# A nanobody against a Geothrix monooxygenase family protein

The starting design is a nanobody that sits with its CDR3 against a helical surface of the target and its CDR2 along a neighboring strand. The target is an antibiotic biosynthesis monooxygenase family protein from Geothrix, and the sequence used may represent a single domain.

Target sequence: MSDVFLDPSREPGLYFLHDCFVVPEADRAAFTDRMEQNLAFIRTLPGFRGHLVLEQRDGASTFNLVTLAAWASREAYGDAGRQVRTHYQRLGFDLPAALKRWGVEMVRGTYQARRPQDFPAV

Starting nanobody: DVQLVESGGGVVQPGGSLRLSCVASGYSISYHSNGWYRQAPGKEREKVAHIQLTGNTNYADSAKGRFTISRDESKNTVYLQMNSLRPEDTAAYYCRARDFFAGDDYWGQGTLVTVSS

Co-folded model of the target and the binder:
Amino acid sequence: MSDVFLDPSREPGLYFLHDCFVVPEADRAAFTDRMEQNLAFIRTLPGFRGHLVLEQRDGASTFNLVTLAAWASREAYGDAGRQVRTHYQRLGFDLPAALKRWGVEMVRGTYQARRPQDFPAV
Amino acid sequence: DVQLVESGGGVVQPGGSLRLSCVASGYSISYHSNGWYRQAPGKEREKVAHIQLTGNTNYADSAKGRFTISRDESKNTVYLQMNSLRPEDTAAYYCRARDFFAGDDYWGQGTLVTVSS
Repeated sequence: MSDVFLDPSREPGLYFLHDCFVVPEADRAAFTDRMEQNLAFIRTLPGFRGHLVLEQRDGASTFNLVTLAAWASREAYGDAGRQVRTHYQRLGFDLPAALKRWGVEMVRGTYQARRPQDFPAV
Repeated sequence: DVQLVESGGGVVQPGGSLRLSCVASGYSISYHSNGWYRQAPGKEREKVAHIQLTGNTNYADSAKGRFTISRDESKNTVYLQMNSLRPEDTAAYYCRARDFFAGDDYWGQGTLVTVSS
């Protein structure tokens, strides 16, 4: 199985960070550049299992960009988050201020996969 | 250490208003999502209101239209404005902060709200 294929039945501790964004056109390049730099950082951290960046192509969703990052466990997610905080401090990057200046709306959630055996047979 | 201290509770008649405050120290509220929860005697703690990092809000059905969550980053304070209070709003009210980066939870000690005629 490659690192991009996730199987919750083999990895029941997988922990997902799911972000939904409304990214205004005027600052989309700046937002995307920062997002790509952050992704480059987190992929080196212990327990990183993968990420997706999804752009809206059609449909009624108000979110025009969605990301999903997978971690081996809740603990790995938490440890990575603390490292990202420290990394932003070292860079002098103020994420809340940047989101406000760019006009970005963001909804963050954390999730665990609902395994196939948890579904009713259909 | 992050500390959250609630204030503004008290005794009020039905139909009255109260404003709860939650002052954070040791951390900036700008880096949290925040919520208000309540627990009436003999009941489980329940969410009342929540505000995400960029300002998106969410309310329990029992609070919609009567309660407003807000925050003032300059005072490092989260508020719950409670209007049109009812006896069933009587509870201990707790402030919650969740760290944006690591997802760590912090809770205040609570402030008591009593709505009685």

Numbering is sequential along each chain and follows no antibody scheme. In CDR3, the binder's D99 and D104 pair with target R85 and R82, while F100 and F101 lie against largely nonpolar surfaces. Q52 and T54 of CDR2 meet the strand spanning target E105 to R108, and Y31 of CDR1 reaches target D94 and P96.

Every structure and outcome here is computed, with effects on binding inferred from how well the modelled interfaces are rated. Each mutant is built on the current lead, initially the starting design, and compared with it.

## CDR3 and the helical surface

F101K replaces a phenyl ring that rests against target G81, V84, R85, Y88 and L95. The substitution is predicted to impair binding severely, and no reliable pose emerges. Lysine probably fails to cover this nonpolar patch while bringing a positive charge close to the target's R85.

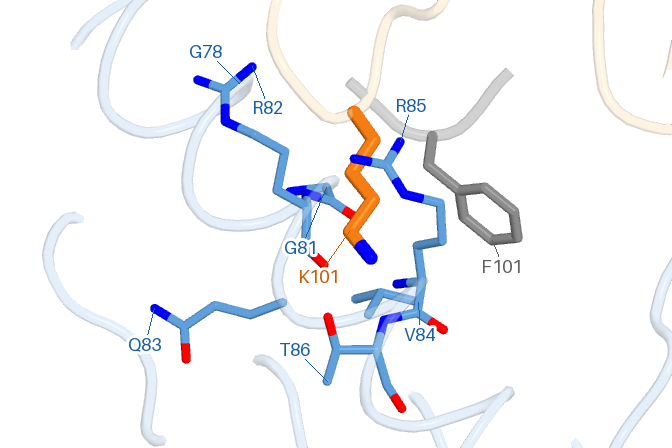
F101K overlaid on the starting pose near target G81, V84 and R85, with the old side chain gray, the new one orange and target residues blue. The close-ups each come from a single predicted structure, whose polar contacts are dashed; the description keeps to bonds found in a majority of the models.

A102D alters an alanine that touches target G78 and R82 and hydrogen-bonds through its backbone to R74. Predicted affinity rises, and this mutant becomes the current lead. The aspartate stays against G78 and R82 and forms salt bridges with R82 and R85, while binder N56 gains contact with target V107. A short acidic side chain appears well matched to these arginines.

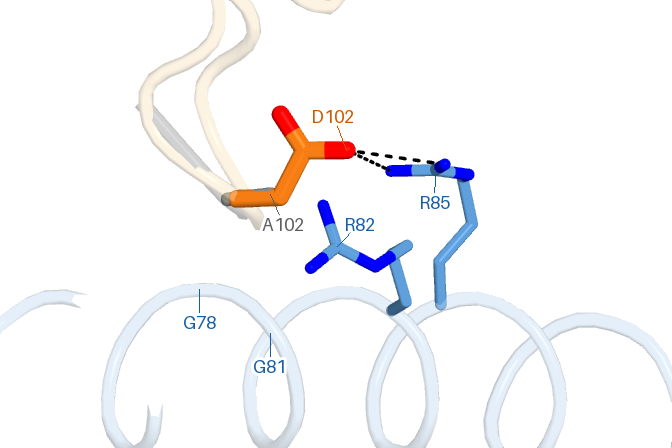
A102D with target G78, G81, R82 and R85.

F101S/D102N changes both the ring lying on the target helix and the aspartate bridging its R82 and R85. The mutant ranks worse. Serine hydrogen-bonds to target R85 but no longer reaches V84 or Y88, and asparagine stays in place without the salt bridges. Lost nonpolar contact and lost charge pairing may both contribute.

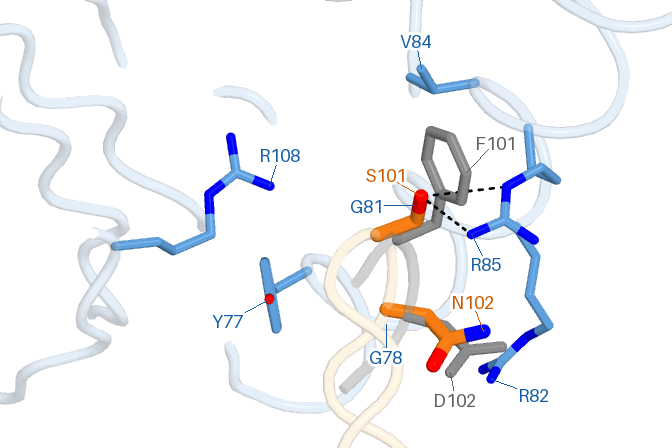
F101S/D102N with target G78, G81, R82, V84 and R85.

## CDR2 and the target strand

N58S changes a CDR2 residue with no persistent contact to the target. Predicted affinity is essentially unchanged, and the lead keeps N58. Serine makes no lasting contact either, as expected for a position outside the interface.

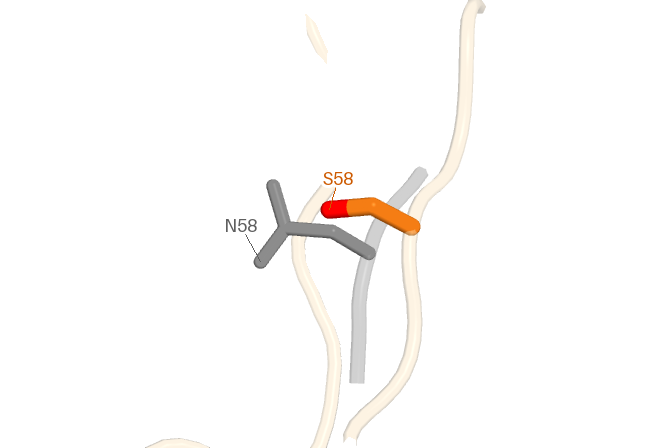
N58S, with no target residue near enough to be drawn.

T54W enlarges a threonine that touches target L99 and E105 and hydrogen-bonds to the backbone of M106. The substitution is predicted to destabilize the complex. Tryptophan contacts L99 and M106 and retains a backbone hydrogen bond, but binder Q52 loses its contacts with target V107 and R108, and binder Y31 shifts from target D94 to L95. The bulky ring seems to be accommodated at its neighbors' expense.

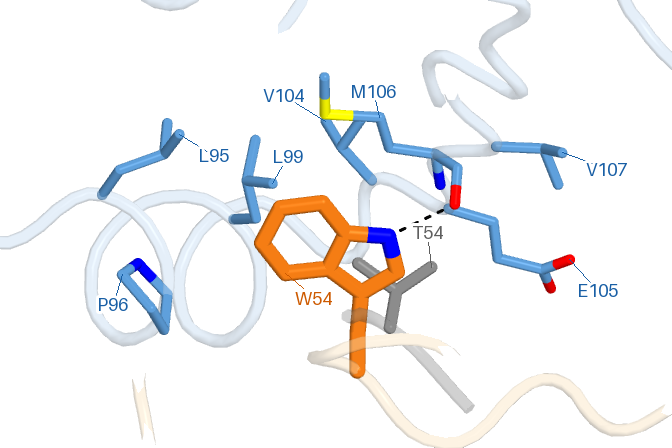
T54W with target L99, V104, E105, M106 and V107.

## The CDR3 tip and its surroundings

F100Y adds a hydroxyl to a ring that lies against target L95, M106 and R108, at a position whose backbone also hydrogen-bonds to R108. The mutant ranks level with the lead and is not retained. Tyrosine preserves these contacts and adds a hydrogen bond to R108, while binder S30 and L53 settle against target P96 and M106. Additional contacts evidently need not raise predicted affinity.

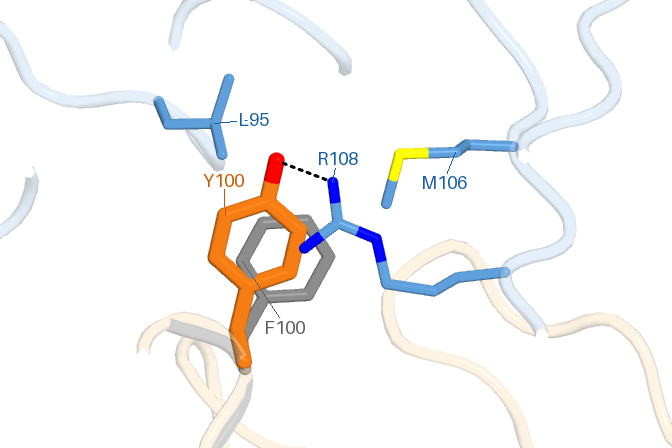
F100Y with target L95, M106 and R108.

D102W puts a large aromatic group in place of the aspartate paired with target R82 and R85. Predicted affinity falls sharply. Tryptophan finds a different surface, touching target L17, Y77, A80, G81, V84 and R108, but the salt bridges at this position vanish, as does the one between binder D104 and target R82. Binder R71 also comes near target K100, a like charge. The added nonpolar contact apparently cannot compensate for the disrupted electrostatics.

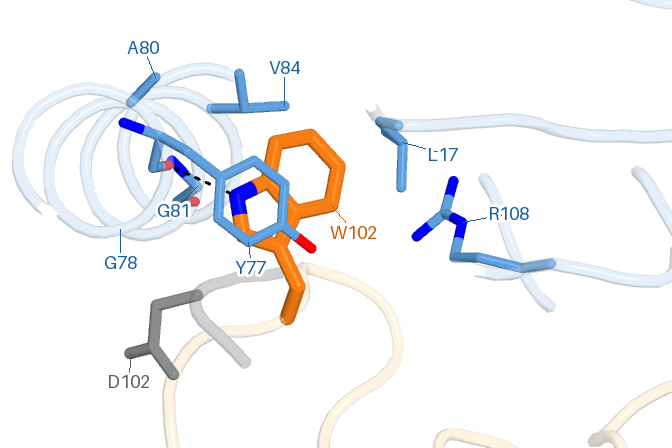
D102W with target L17, Y77, A80, G81, V84 and R108.

L53W/F100I changes a CDR2 leucine that only grazes target L99, together with the ring against target L95, M106 and R108. The pair is predicted to destabilize the complex greatly. Isoleucine keeps only the backbone hydrogen bond to R108, while tryptophan spreads over target L95, P96, L99 and M106. Binder Y31 also loses its bond to target D94. A ring supplied by CDR2 may be a poor replacement for the one in CDR3, although neither substitution is tested alone.

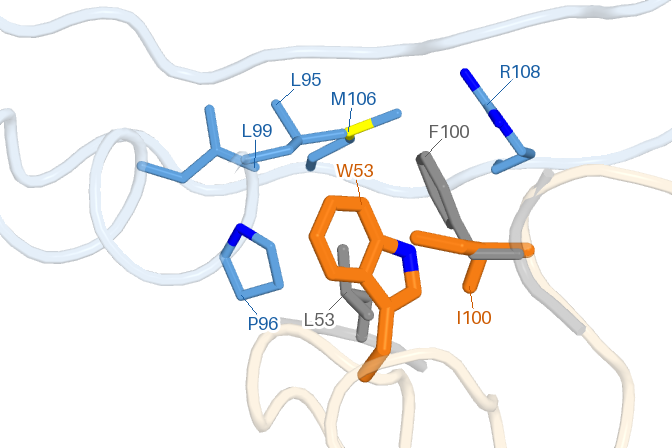
L53W/F100I with target L95, P96, L99, M106 and R108.

## CDR1 and the rim

S30I replaces a serine that just brushes target P96. The substitution has no clear effect on predicted binding, so serine stays. Isoleucine makes equally slight contact, suggesting that the position is too peripheral to use a larger nonpolar group.

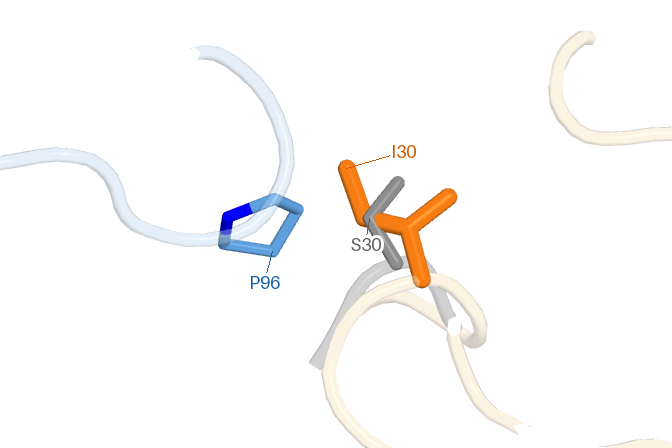
S30I beside target P96.

Y31D/D104N alters the tyrosine that hydrogen-bonds to target D94 and leans on P96, along with the CDR3 aspartate paired with target R82. Predicted affinity falls. The binder's D31 scarcely reaches P96, and its N104 makes only glancing contact with target R74 and R82. Each substitution removes a polar interaction, and the first also puts an acid near target D94, so the cost cannot be assigned to just one.

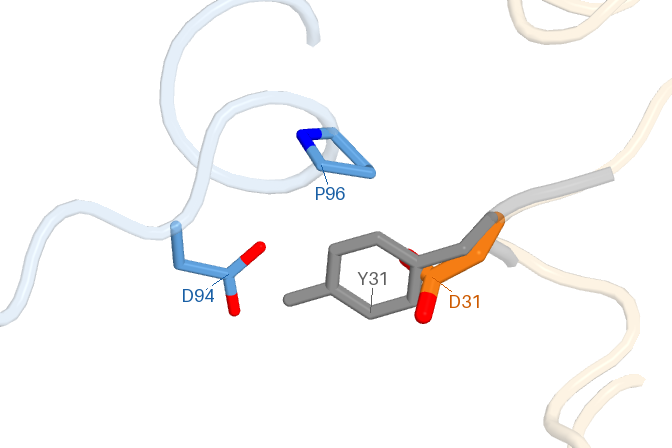
The Y31D substitution of this mutant, with target D94 and P96.

## The strand edge and adjoining contacts

T54I removes the hydroxyl from the threonine that contacts target L99 and E105 and bonds to the M106 backbone. This is predicted to impair binding. Isoleucine still touches L99 and E105, but the hydrogen bond disappears, and binder N56 and Y31 lose their contacts with target V107 and D94, respectively. Together with T54W, this suggests that the site prefers a residue both small and polar.

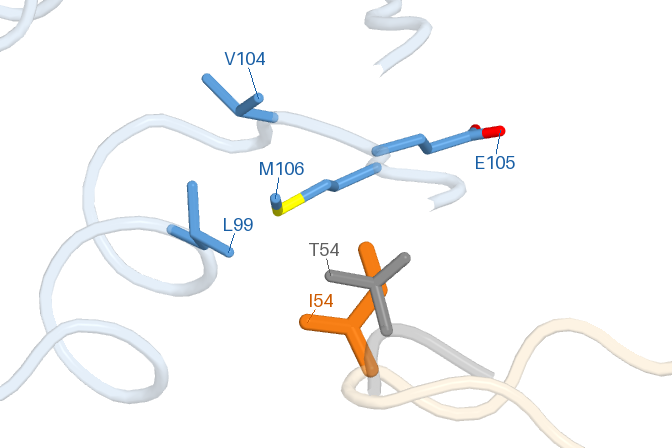
T54I with target L99, V104, E105 and M106.

Q52L/F101R changes a glutamine that touches target V107 and bonds to the R108 backbone, plus the ring against target G81, V84, R85 and Y88. The mutant ranks far worse and cannot be placed on the target with confidence. The resemblance to F101K suggests that a positive charge at binder position 101 is enough to explain this, leaving the effect of Q52L unknown.

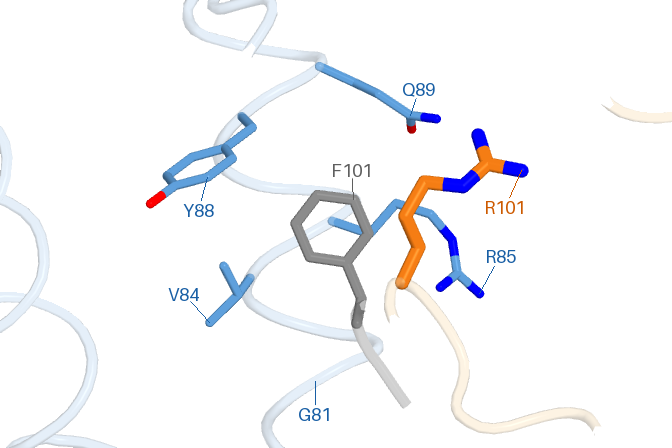
The F101R substitution overlaid on the lead's pose, with target G81, V84, R85 and Y88.

S30T/L53I makes conservative changes to residues that lightly touch target P96 and L99, respectively. The complex is predicted to be less stable. Both new side chains remain marginal, yet binder Y31, N56 and D104 lose their respective contacts with target D94, V107 and R82. Branching near the backbone might shift the loops, but the local contacts give no clear explanation.

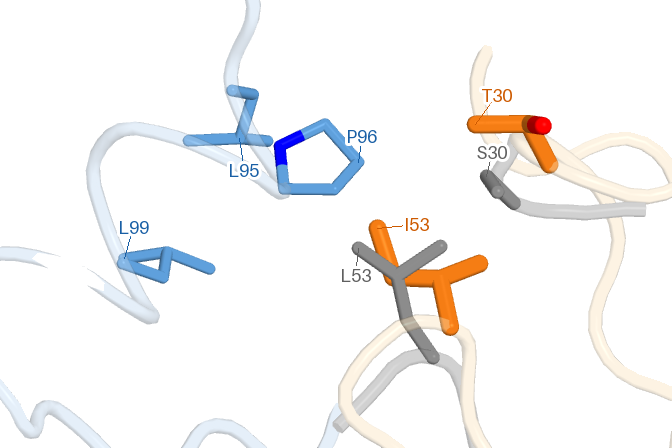
S30T/L53I with target L95, P96 and L99.

G55N/F100H combines a change at a CDR2 glycine that has no lasting target contact with a new ring at the site against target L95, M106 and R108. The pair is predicted to improve binding, and the mutant becomes the current lead. Histidine keeps the phenylalanine's contacts and adds a hydrogen bond to R108. Binder N55 makes no stable contact itself, but neighboring N56 trades target V107 for a hydrogen bond to the M106 backbone, and binder Q52 loses its bond to target R108. Since F100Y also adds a bond to R108 without benefit, an adjustment of CDR2 may matter, though the two substitutions cannot be separated.

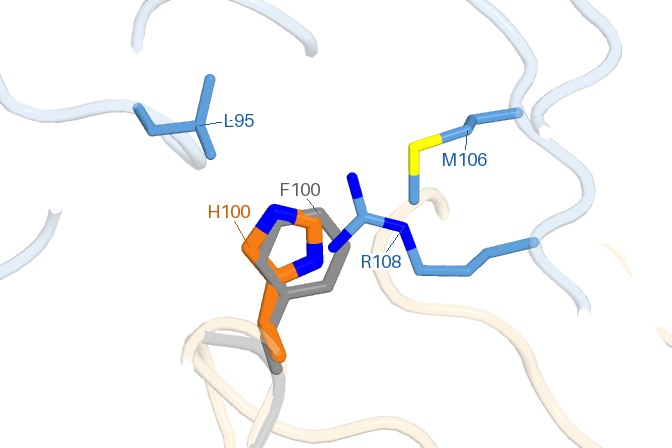
The F100H substitution of this mutant, with target L95, M106 and R108.

## Polar contacts across the loops

Y31R replaces the tyrosine that bonds to target D94 and rests on P96. Predicted affinity drops steeply, with no dependable model of the complex. Although arginine could in principle pair with D94, the site may depend on a flat ring against the proline, which Y31D also lacks.

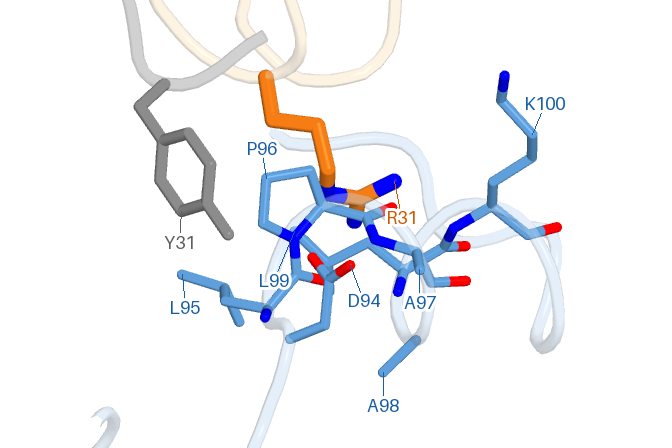
Y31R overlaid on the lead's pose, with target D94, L95, P96 and K100.

Q52E puts a negative charge on the residue that touches target V107. The substitution is predicted to stabilize the complex and is carried into the current lead. Glutamate keeps the V107 contact and forms no new salt bridge, while binder H100 stops packing against target R108. The contacts do not explain the gain, although longer-range attraction to R108 is plausible.

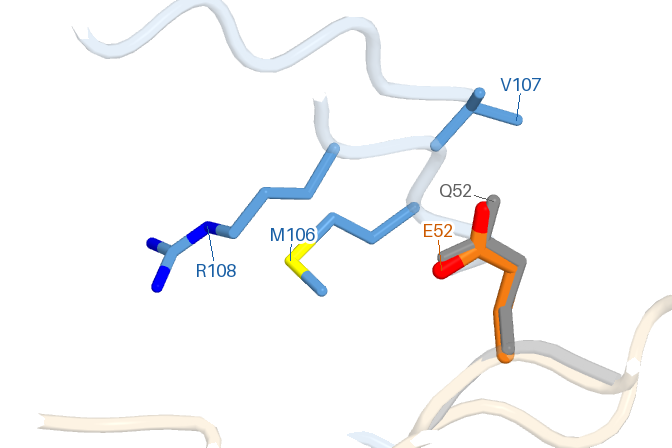
Q52E with target M106, V107 and R108.

T54I is now made in this lead, where the threonine touches target L99, V104 and E105 and bonds to the M106 backbone. The mutant ranks much worse. Isoleucine loses the hydrogen bond and the V104 contact. Binder N56 and L53 also release target M106, and binder D104 parts from target R82. The larger penalty in this background may reflect a cluster of CDR2 contacts that relies on the threonine.

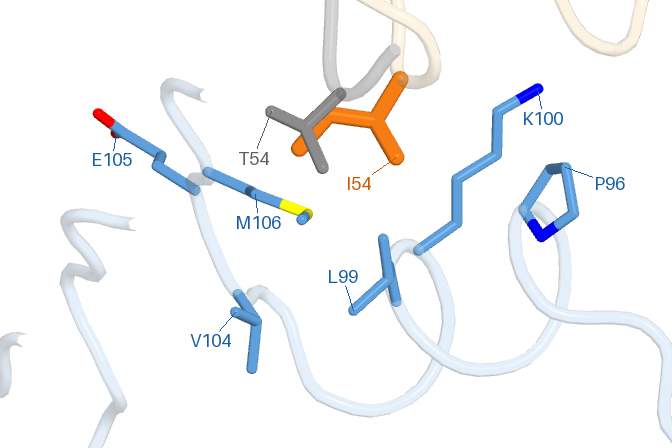
T54I with target L99, V104, E105 and M106.

## CDR3 around target R85

D99L replaces an aspartate that forms a salt bridge with target R85. The substitution is predicted to impair binding drastically, leaving no trustworthy pose. Leucine cannot pair with the arginine, and the binder's nearby D102 apparently cannot make up for the loss.

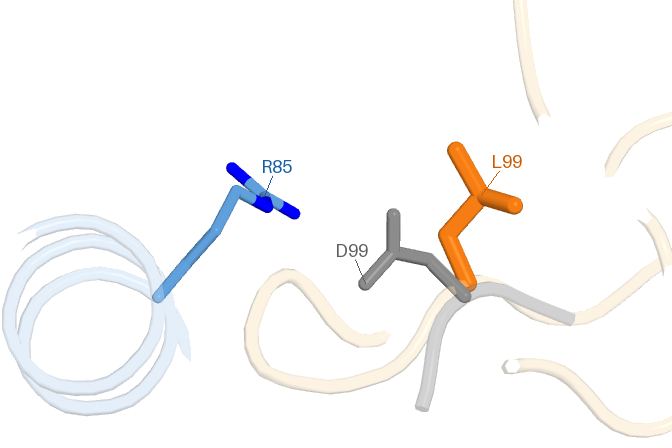
D99L overlaid on the lead's pose, beside target R85.

F101Y adds a hydroxyl to the ring against target G81, V84, R85 and Y88. Predicted affinity holds about steady, and the lead keeps phenylalanine. Tyrosine covers the same residues, suggesting that the ring provides the fit and the hydroxyl is merely tolerated.

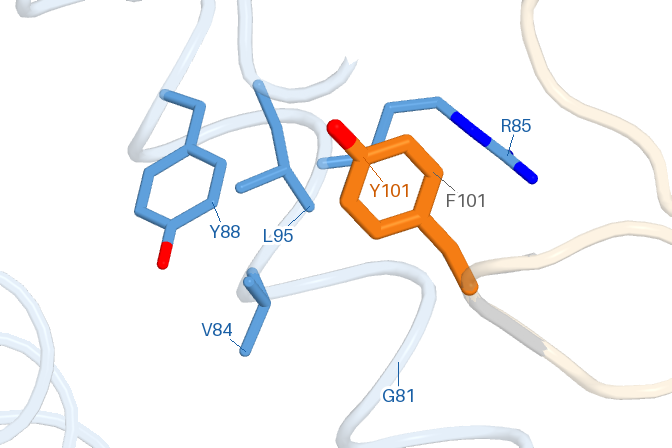
F101Y with target G81, V84, R85, Y88 and L95.

## The assembled interface

The best design overall carries Q52E/G55N/F100H/A102D. It ranks far better than the starting design, and its interface is predicted with confidence.

Final nanobody: DVQLVESGGGVVQPGGSLRLSCVASGYSISYHSNGWYRQAPGKEREKVAHIELTNNTNYADSAKGRFTISRDESKNTVYLQMNSLRPEDTAAYYCRARDHFDGDDYWGQGTLVTVSS

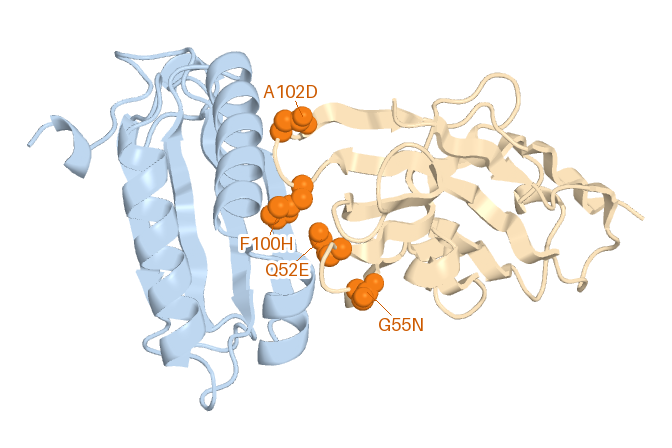
The whole final complex, with the target pale blue, the binder pale orange and side chains that differ from the start shown as orange spheres.

## What the target wants from a binder

The predictions favor an acidic CDR3 facing the target's helical arginines. In the final model, binder D99 pairs with target R85, D102 with R82 and R85, and D104 with R74 and R82. The evidence is most direct for D99 and D102, since D104 is changed only alongside another residue.

Beside these acids, the models favor rings. Binder position 101 takes phenylalanine or tyrosine against target G81, V84, R85 and Y88. Position 100 accepts phenylalanine, tyrosine or histidine against target L95 and M106, with its backbone bonded to R108. In CDR1, tyrosine at 31 suits target D94 and P96.

Along the target strand, the predictions favor the binder's small, polar T54, which joins N56 in bonding to the backbone of target M106, and glutamate at binder position 52 beside target V107. N55 is supported only in combination with H100, and positions 30 and 58 show little preference among the single substitutions tried.

The models argue against positive charge at binder positions 31 and 101, tryptophan at 54 and 102, and nonpolar replacements for T54 or D99. On this surface, extra hydrophobic bulk is not predicted to repay the loss of a well-placed salt bridge or hydrogen bond.